The surface this nanobody came to cover was a mostly helical face of Cmr5, a bacterial protein of the type III-B CRISPR system. It mixed hydrophobic, polar and charged side chains, with a short loop at one edge.

Target sequence: MNTTAQKSSTSHPRPTLEQLRAQDAWRRAEVVKNESGQKYDKYVDAAKALPALIMNSGLMQVLAFCQEKGQKESGWHYGRVAADLRDWLQQRFPQRFPSAEFEPFMNQLMQASPQDFQAITAEAFAWLRWLRQMASARQGRD

Starting nanobody: QVQLVESGGGLVQAGGSLRLSCAASGSISDAILVGWYRQAPGKQRELVAAILSDGIIFYADSVKGRFTLSRDNAKNTVYLQMNSLKPEDTAVYYCNVELDTEYWGQGTQVTVSS

In silico complex, binder last:
Amino acid sequence: MNTTAQKSSTSHPRPTLEQLRAQDAWRRAEVVKNESGQKYDKYVDAAKALPALIMNSGLMQVLAFCQEKGQKESGWHYGRVAADLRDWLQQRFPQRFPSAEFEPFMNQLMQASPQDFQAITAEAFAWLRWLRQMASARQGRD
Amino acid sequence: QVQLVESGGGLVQAGGSLRLSCAASGSISDAILVGWYRQAPGKQRELVAAILSDGIIFYADSVKGRFTLSRDNAKNTVYLQMNSLKPEDTAVYYCNVELDTEYWGQGTQVTVSS
Repeated sequence: MNTTAQKSSTSHPRPTLEQLRAQDAWRRAEVVKNESGQKYDKYVDAAKALPALIMNSGLMQVLAFCQEKGQKESGWHYGRVAADLRDWLQQRFPQRFPSAEFEPFMNQLMQASPQDFQAITAEAFAWLRWLRQMASARQGRD
Repeated sequence: QVQLVESGGGLVQAGGSLRLSCAASGSISDAILVGWYRQAPGKQRELVAAILSDGIIFYADSVKGRFTLSRDNAKNTVYLQMNSLKPEDTAVYYCNVELDTEYWGQGTQVTVSS
């Protein structure tokens, strides 16, 4: 008879959604800082700029803009922030986004209902709020 | 502290052109975003075009191909060249600079008549 012994009696609270957003943003900013070296400041600037762009032009247009600019080295930081955002949104909505790759991600956005699109956009804002803060915190520690 | 002074608005017929200028009282070279917003009556303010800190320019889809954003660093001035104007471009246009805080101009009226 195999009896599963519970070693821990501690009820550890699950992270809140705000905590998950902050943890993901901190982790991704760390990865980018380690990989990008001197380019890191551009990633931070892109993270700060995207919320204003999305608010006034919509999530789809901004993701397309970032993909286009990210095809060139001069726009690498827009491509990277957008890729990280798609990865986060895919983790948050895995049934809607089977892939975080640009084309299949955009295809799913185009098919989203107005309500779903609004929820996805709100999540993008909530995550970007943490990303701009977490990325900036690492910038100032140099 | 930065002051922004807009000019160049006015009344123009559809298909016409206007050039808006925004003169800054101090350096805007470190801005995260420098650009133009507009607000039509009964609508929310929207971003029209922006120069980002790396020099890349964003355009809203509604103006792409018709509007050109540029800057003159020596004069701390930002320009919005508006071509092929349509009645739906009618709005108050605001210069905006995001530095340590947001700075806004007073707005300049653009009216496009049919």

All structures and binding outcomes here were computed, and none was measured. Numbering runs sequentially along each chain, without an antibody scheme. Substitutions were always in the binder, and each design was compared with its parent sequence, the best so far.

## Design 1: F58M

Once F58M was introduced, the predicted interaction weakened. This replaced an aromatic ring in CDR2 with a flexible side chain, but neither version had a reliable placement on the target, so contacts could not explain the decline.

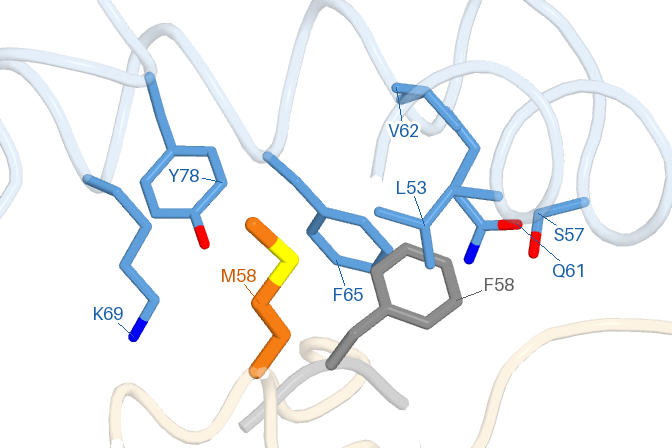
F58M near target Leu53, Gln61 and Phe65, with the old side chain gray, the new one orange and target residues blue. In every panel, a dashed line is a polar contact in that particular model; the text goes by what most predictions agree on, which may be fewer bonds.

## Design 2: L52V

The L52V variant, modelled with the target, seemed a weaker binder. Valine shortened this CDR2 side chain, but the binding mode remained uncertain.

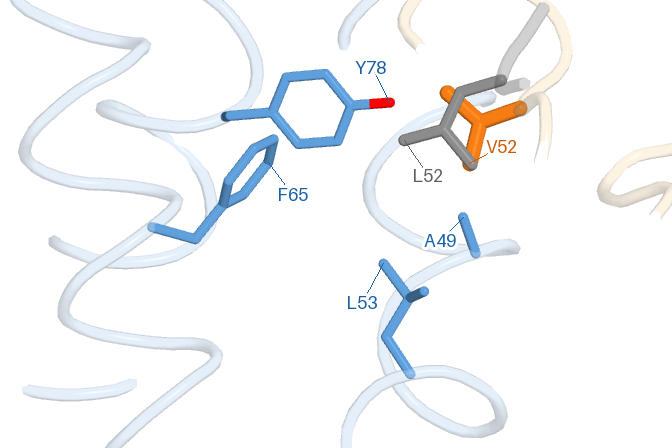
L52V near target Ala49, Leu53, Phe65 and Tyr78.

## Design 3: I56N

For I56N, predicted affinity declined. A hydrophobic CDR2 residue became polar, again without a dependable model of its contacts. The starting sequence remained the parent.

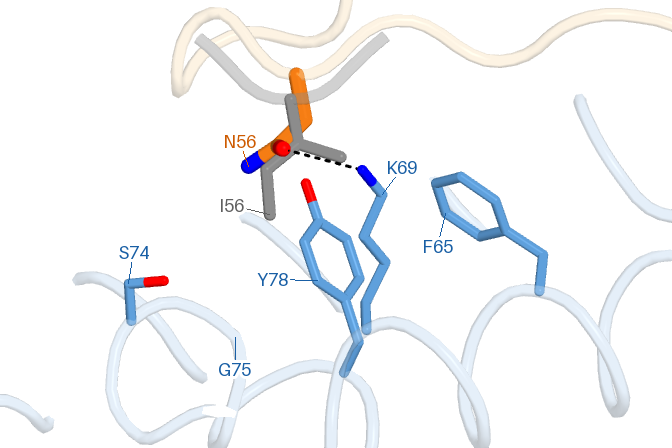
I56N near target Phe65, Lys69 and Tyr78.

## Design 4: E98L

With E98L in place, the predicted interaction strengthened greatly, and this became the parent sequence. The nanobody now adopted a well-defined position, although Leu98 in CDR3 only grazed target Lys48. So little contact did not explain the gain. One possibility is that glutamate had been costly to shield from water at the interface.

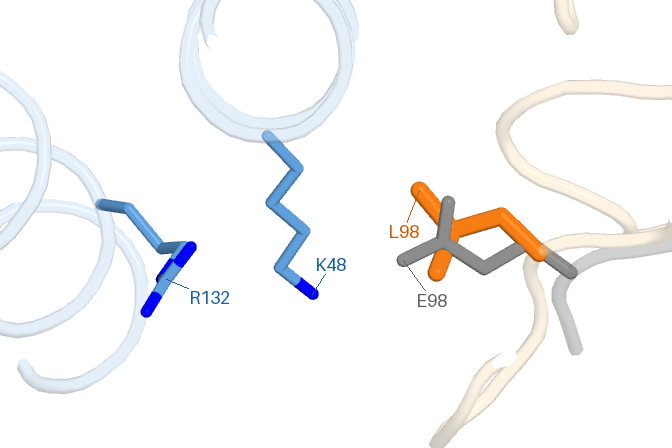
E98L near target Lys48 and Arg132.

## Design 5: I56F and T101R

The I56F/T101R variant appeared weaker in the model. Binder Ile56 had rested against target Phe65, Lys69 and Tyr78. Phenylalanine kept the latter two but traded Phe65 for loop residues Ser74 and Gly75, and binder Ser53 stopped packing against target Asp45. CDR3 position 101 made no consistent contact either way. The ring may have fitted poorly, though its effect was not isolated.

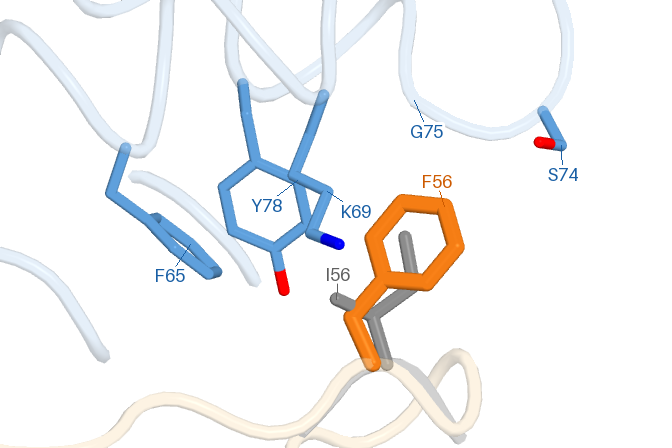
I56F near target Phe65, Lys69, Ser74, Gly75 and Tyr78.

## Design 6: I32V

Predicted affinity fell with I32V. In CDR1, Ile32 had lain against target Asp45, Lys48 and Ala49. Valine, one carbon smaller, no longer reached Asp45, suggesting that side-chain reach mattered here.

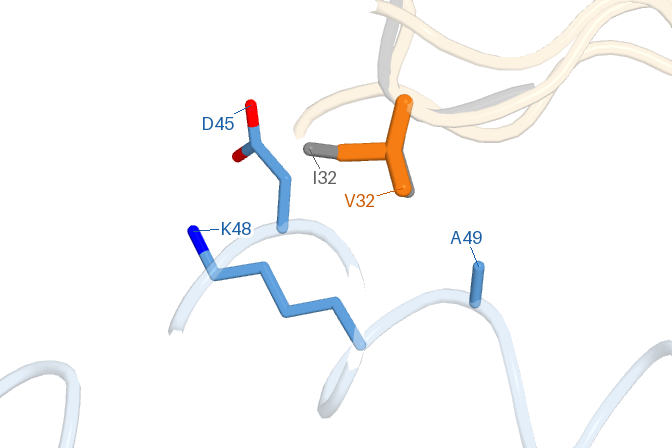
I32V near target Asp45, Lys48 and Ala49.

## Design 7: L52K and Y59V

Once L52K and Y59V were introduced, the predicted interaction weakened sharply, and the complex lost its defined arrangement. Binder Leu52 had nestled against target Phe65 and Tyr78, while Tyr59 in CDR2 only brushed target Gln61. A charge among those rings was the likelier problem, but both changes could have contributed.

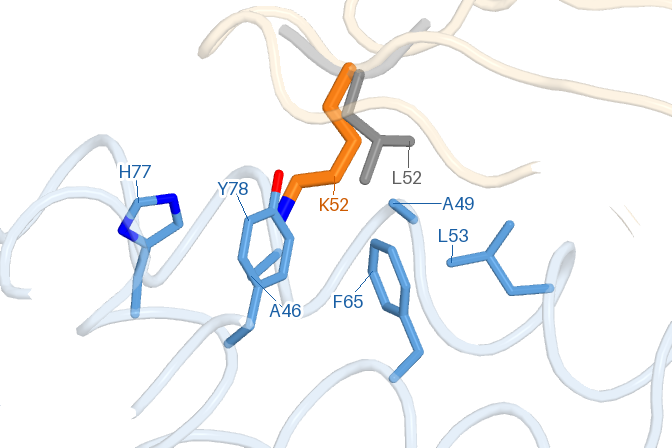
L52K, overlaid on the parent's pose, near target Leu53, Phe65 and Tyr78.

## Design 8: L52R

Modelled with the target, the L52R variant looked much weaker and could not be placed reliably. This time the loss of leucine's contacts with target Phe65 and Tyr78 came from a single change, supporting the inference that this hydrophobic patch tolerated a long, charged side chain poorly.

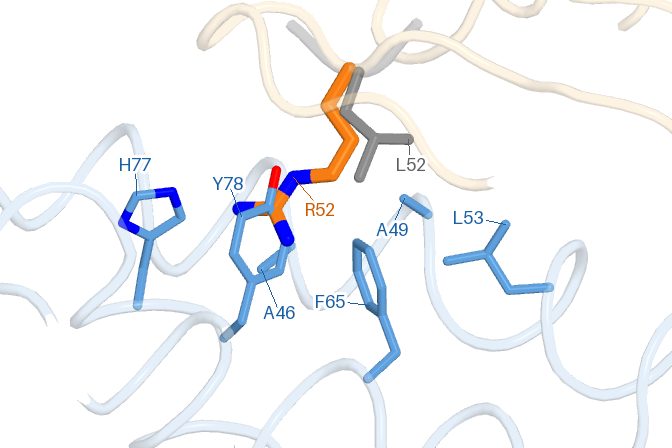
L52R, overlaid on the parent's pose, near target Leu53, Phe65 and Tyr78.

## Design 9: L33T and D54R

For L33T with D54R, predicted affinity dropped steeply, and no clear binding mode survived. Binder Leu33 in CDR1 had lightly touched target Ala52 and Leu53. Asp54 in CDR2 had hydrogen-bonded to target His77 and Tyr78, also lying against the tyrosine. Arginine could not replace aspartate as a hydrogen-bond acceptor, and threonine offered less hydrophobic surface than leucine, so either could have hurt.

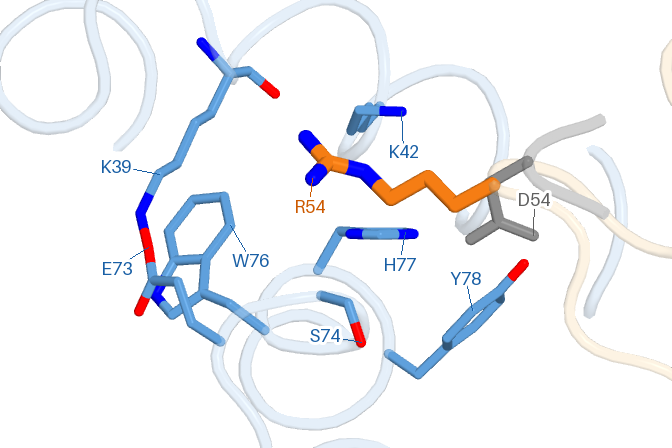
D54R, overlaid on the parent's pose, near target Lys42, His77 and Tyr78.

## Design 10: L33V

With L33V, the predicted interaction became much weaker. Valine met target Ala49 instead of Ala52 and Leu53. Elsewhere, binder Leu47 lost its packing against target Asn56, binder Ser53 against target Asp45, and binder Phe58 against target Leu53. Despite its light contacts, Leu33 may have helped set how the whole nanobody sat.

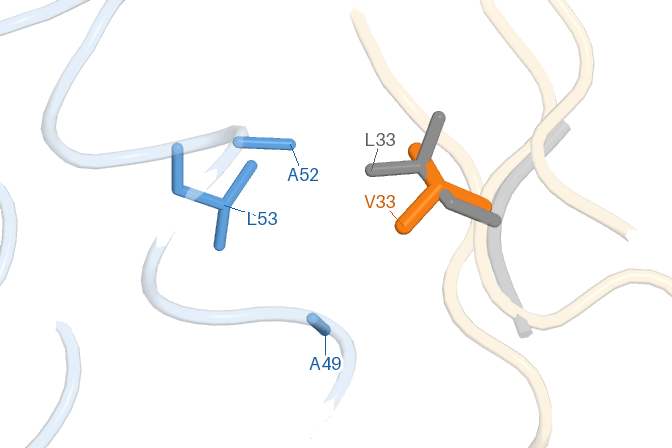
L33V near target Ala49, Ala52 and Leu53.

## Design 11: Y59R and L98R

The Y59R/L98R variant seemed a far weaker binder in the model. Binder Arg59 lost tyrosine's faint contact with target Gln61, while Arg98 skimmed target Lys48 much as leucine had. These small changes explained little. Repulsion from Lys48 was plausible, but was not tested separately.

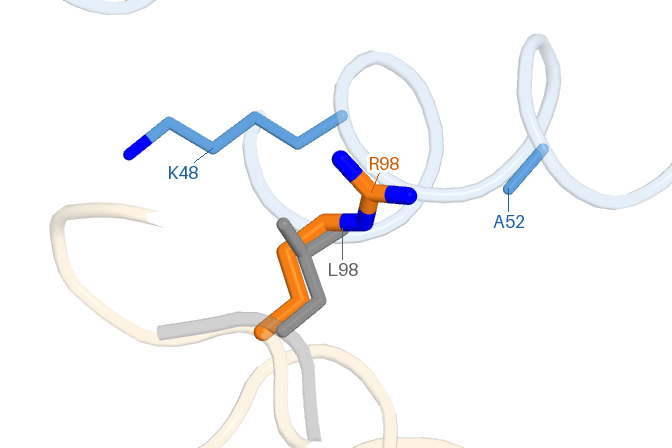
L98R near target Lys48 and Ala52.

## Design 12: D54Y and L98Y

Predicted affinity declined heavily with D54Y and L98Y, and the nanobody's position became uncertain. Bulky rings replaced both the aspartate that bonded to target His77 and Tyr78 and the leucine beside target Lys48. Lost hydrogen bonds or crowding at either site could have been responsible.

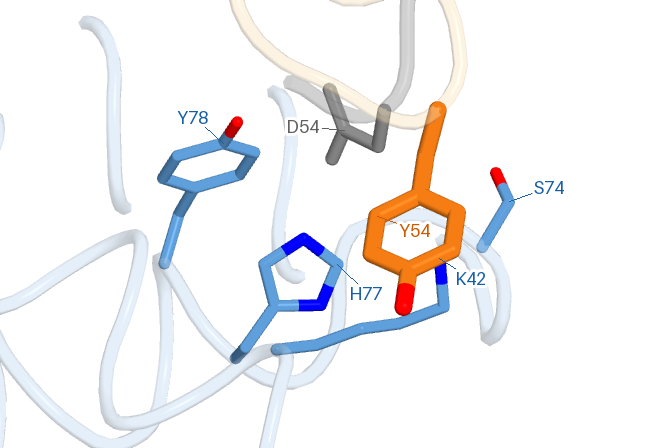
D54Y, overlaid on the parent's pose, near target Lys42, His77 and Tyr78.

## Design 13: S53A and D54A

Once S53A and D54A were introduced, the predicted interaction weakened markedly, leaving no trustworthy placement. Binder Ser53 in CDR2 had hydrogen-bonded to target Asp45, and Asp54 to target His77 and Tyr78. Alanines add no bulk, so the loss of these polar groups was a likelier cause than crowding.

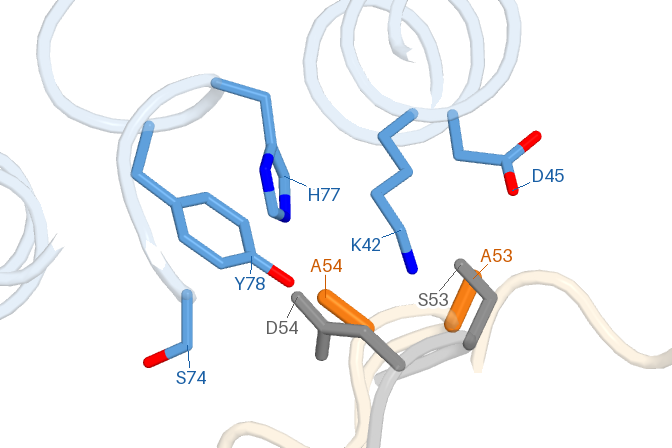
S53A and D54A, overlaid on the parent's pose, near target Asp45, His77 and Tyr78.

## Design 14: D54W and I56M

The modelled D54W/I56M variant appeared far weaker and had no settled orientation. Tryptophan removed the carboxylate facing target His77 and Tyr78, while methionine replaced the branched side chain against target Phe65, Lys69 and Tyr78. Every replacement of binder Asp54 had accompanied a large decline, though always alongside another substitution.

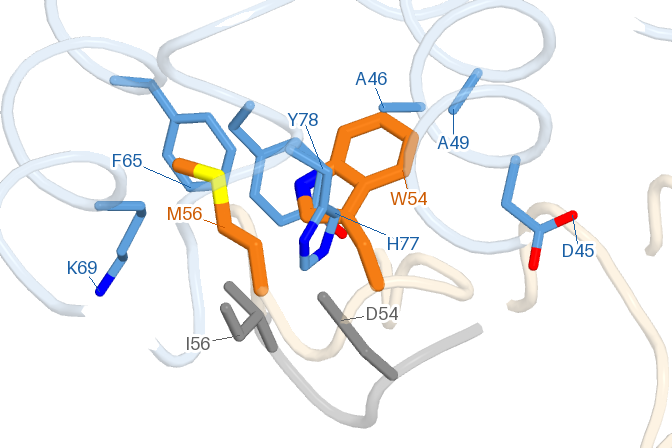
D54W and I56M, overlaid on the parent's pose, near target Phe65, Lys69, His77 and Tyr78.

## Design 15: L52M and F58M

For L52M with F58M, predicted affinity rose greatly, and both were carried into the new parent sequence. Binder Met52 kept target Phe65 and Tyr78 and also reached Leu53. Binder Phe58 had spanned target Leu53, Ser57, Gln61, Val62 and Phe65, whereas Met58 touched only Gln61 and Phe65.

Elsewhere, binder Leu33 settled against target Leu53, and binder Arg45 and Glu102 gained hydrogen bonds to target Asn56. Binder Leu47 lost its packing against that asparagine, as did binder Ser53 against target Asp45. The flexible methionines may have let the nanobody reseat itself. F58M alone had been unfavorable, but in a different background, so neither substitution could be credited separately.

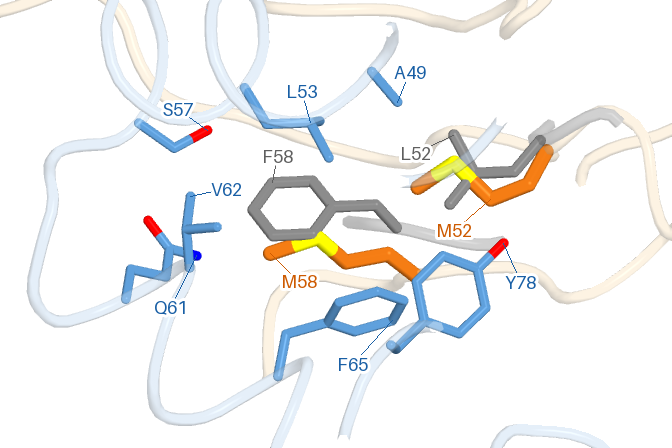
L52M and F58M near target Leu53, Gln61, Phe65 and Tyr78.

## Design 16: I32L and S53R

With I32L and S53R, the predicted interaction strengthened, and both were kept. Binder Leu32 retained target Asp45 and Lys48 but gave up Ala49. Binder Arg53 replaced serine's hydrogen bond to Asp45 with a salt bridge and close packing. That charge pairing was a plausible source of the gain, although it was not isolated.

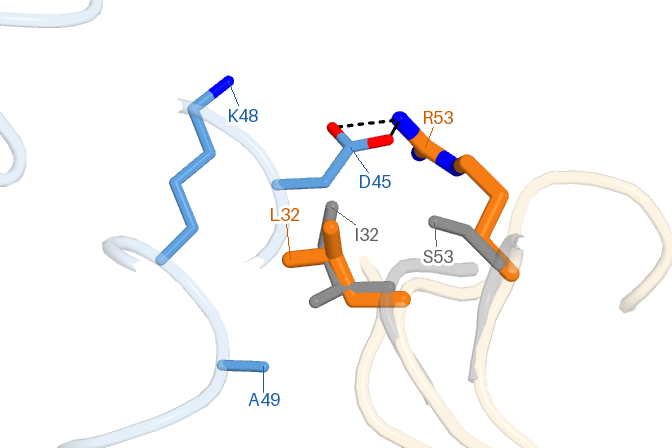
I32L and S53R near target Asp45, Lys48 and Ala49.

## What the predictions favored

The best design overall combined I32L, L52M, S53R, F58M and E98L. It had a confidently modelled interface and far better predicted binding than the start.

Final nanobody: QVQLVESGGGLVQAGGSLRLSCAASGSISDALLVGWYRQAPGKQRELVAAIMRDGIIMYADSVKGRFTLSRDNAKNTVYLQMNSLKPEDTAVYYCNVLLDTEYWGQGTQVTVSS

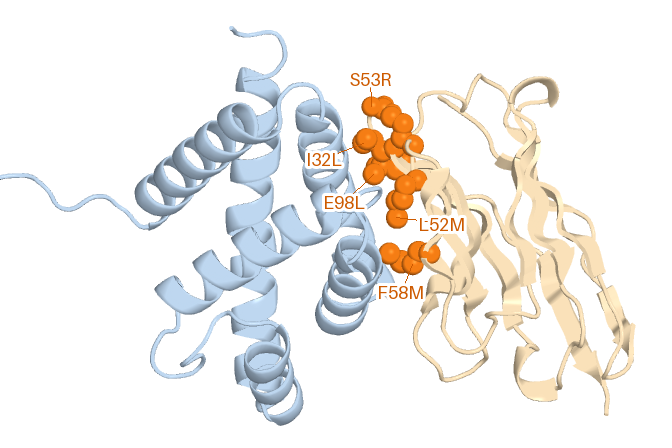
The final complex, with the target pale blue, the binder pale orange and substituted side chains as orange spheres.

The predictions favored hydrophobic coverage of target Leu53, Phe65 and Tyr78, supplied by binder Leu33, Met52, Ile56 and Met58. Binder position 32 seemed to need enough reach to meet target Asp45. Position 98 did best with leucine, which finally rested against target Ala49.

Around that core, the favored polar partners were binder Arg53 for target Asp45 and binder Asp54 for target His77 and Tyr78. Target Asn56 was hydrogen-bonded by framework Arg45 and CDR3 Glu102 and flanked by framework Tyr37 and Trp104, though none of these binder residues was varied.

The predictions argued against shortening binder positions 32, 33 or 52 to valine, a positive charge at 52, and asparagine at 56 or glutamate at 98. More tentatively, since the evidence came from paired substitutions, they disfavored replacing Asp54, phenylalanine at 56, and arginine or tyrosine at 98.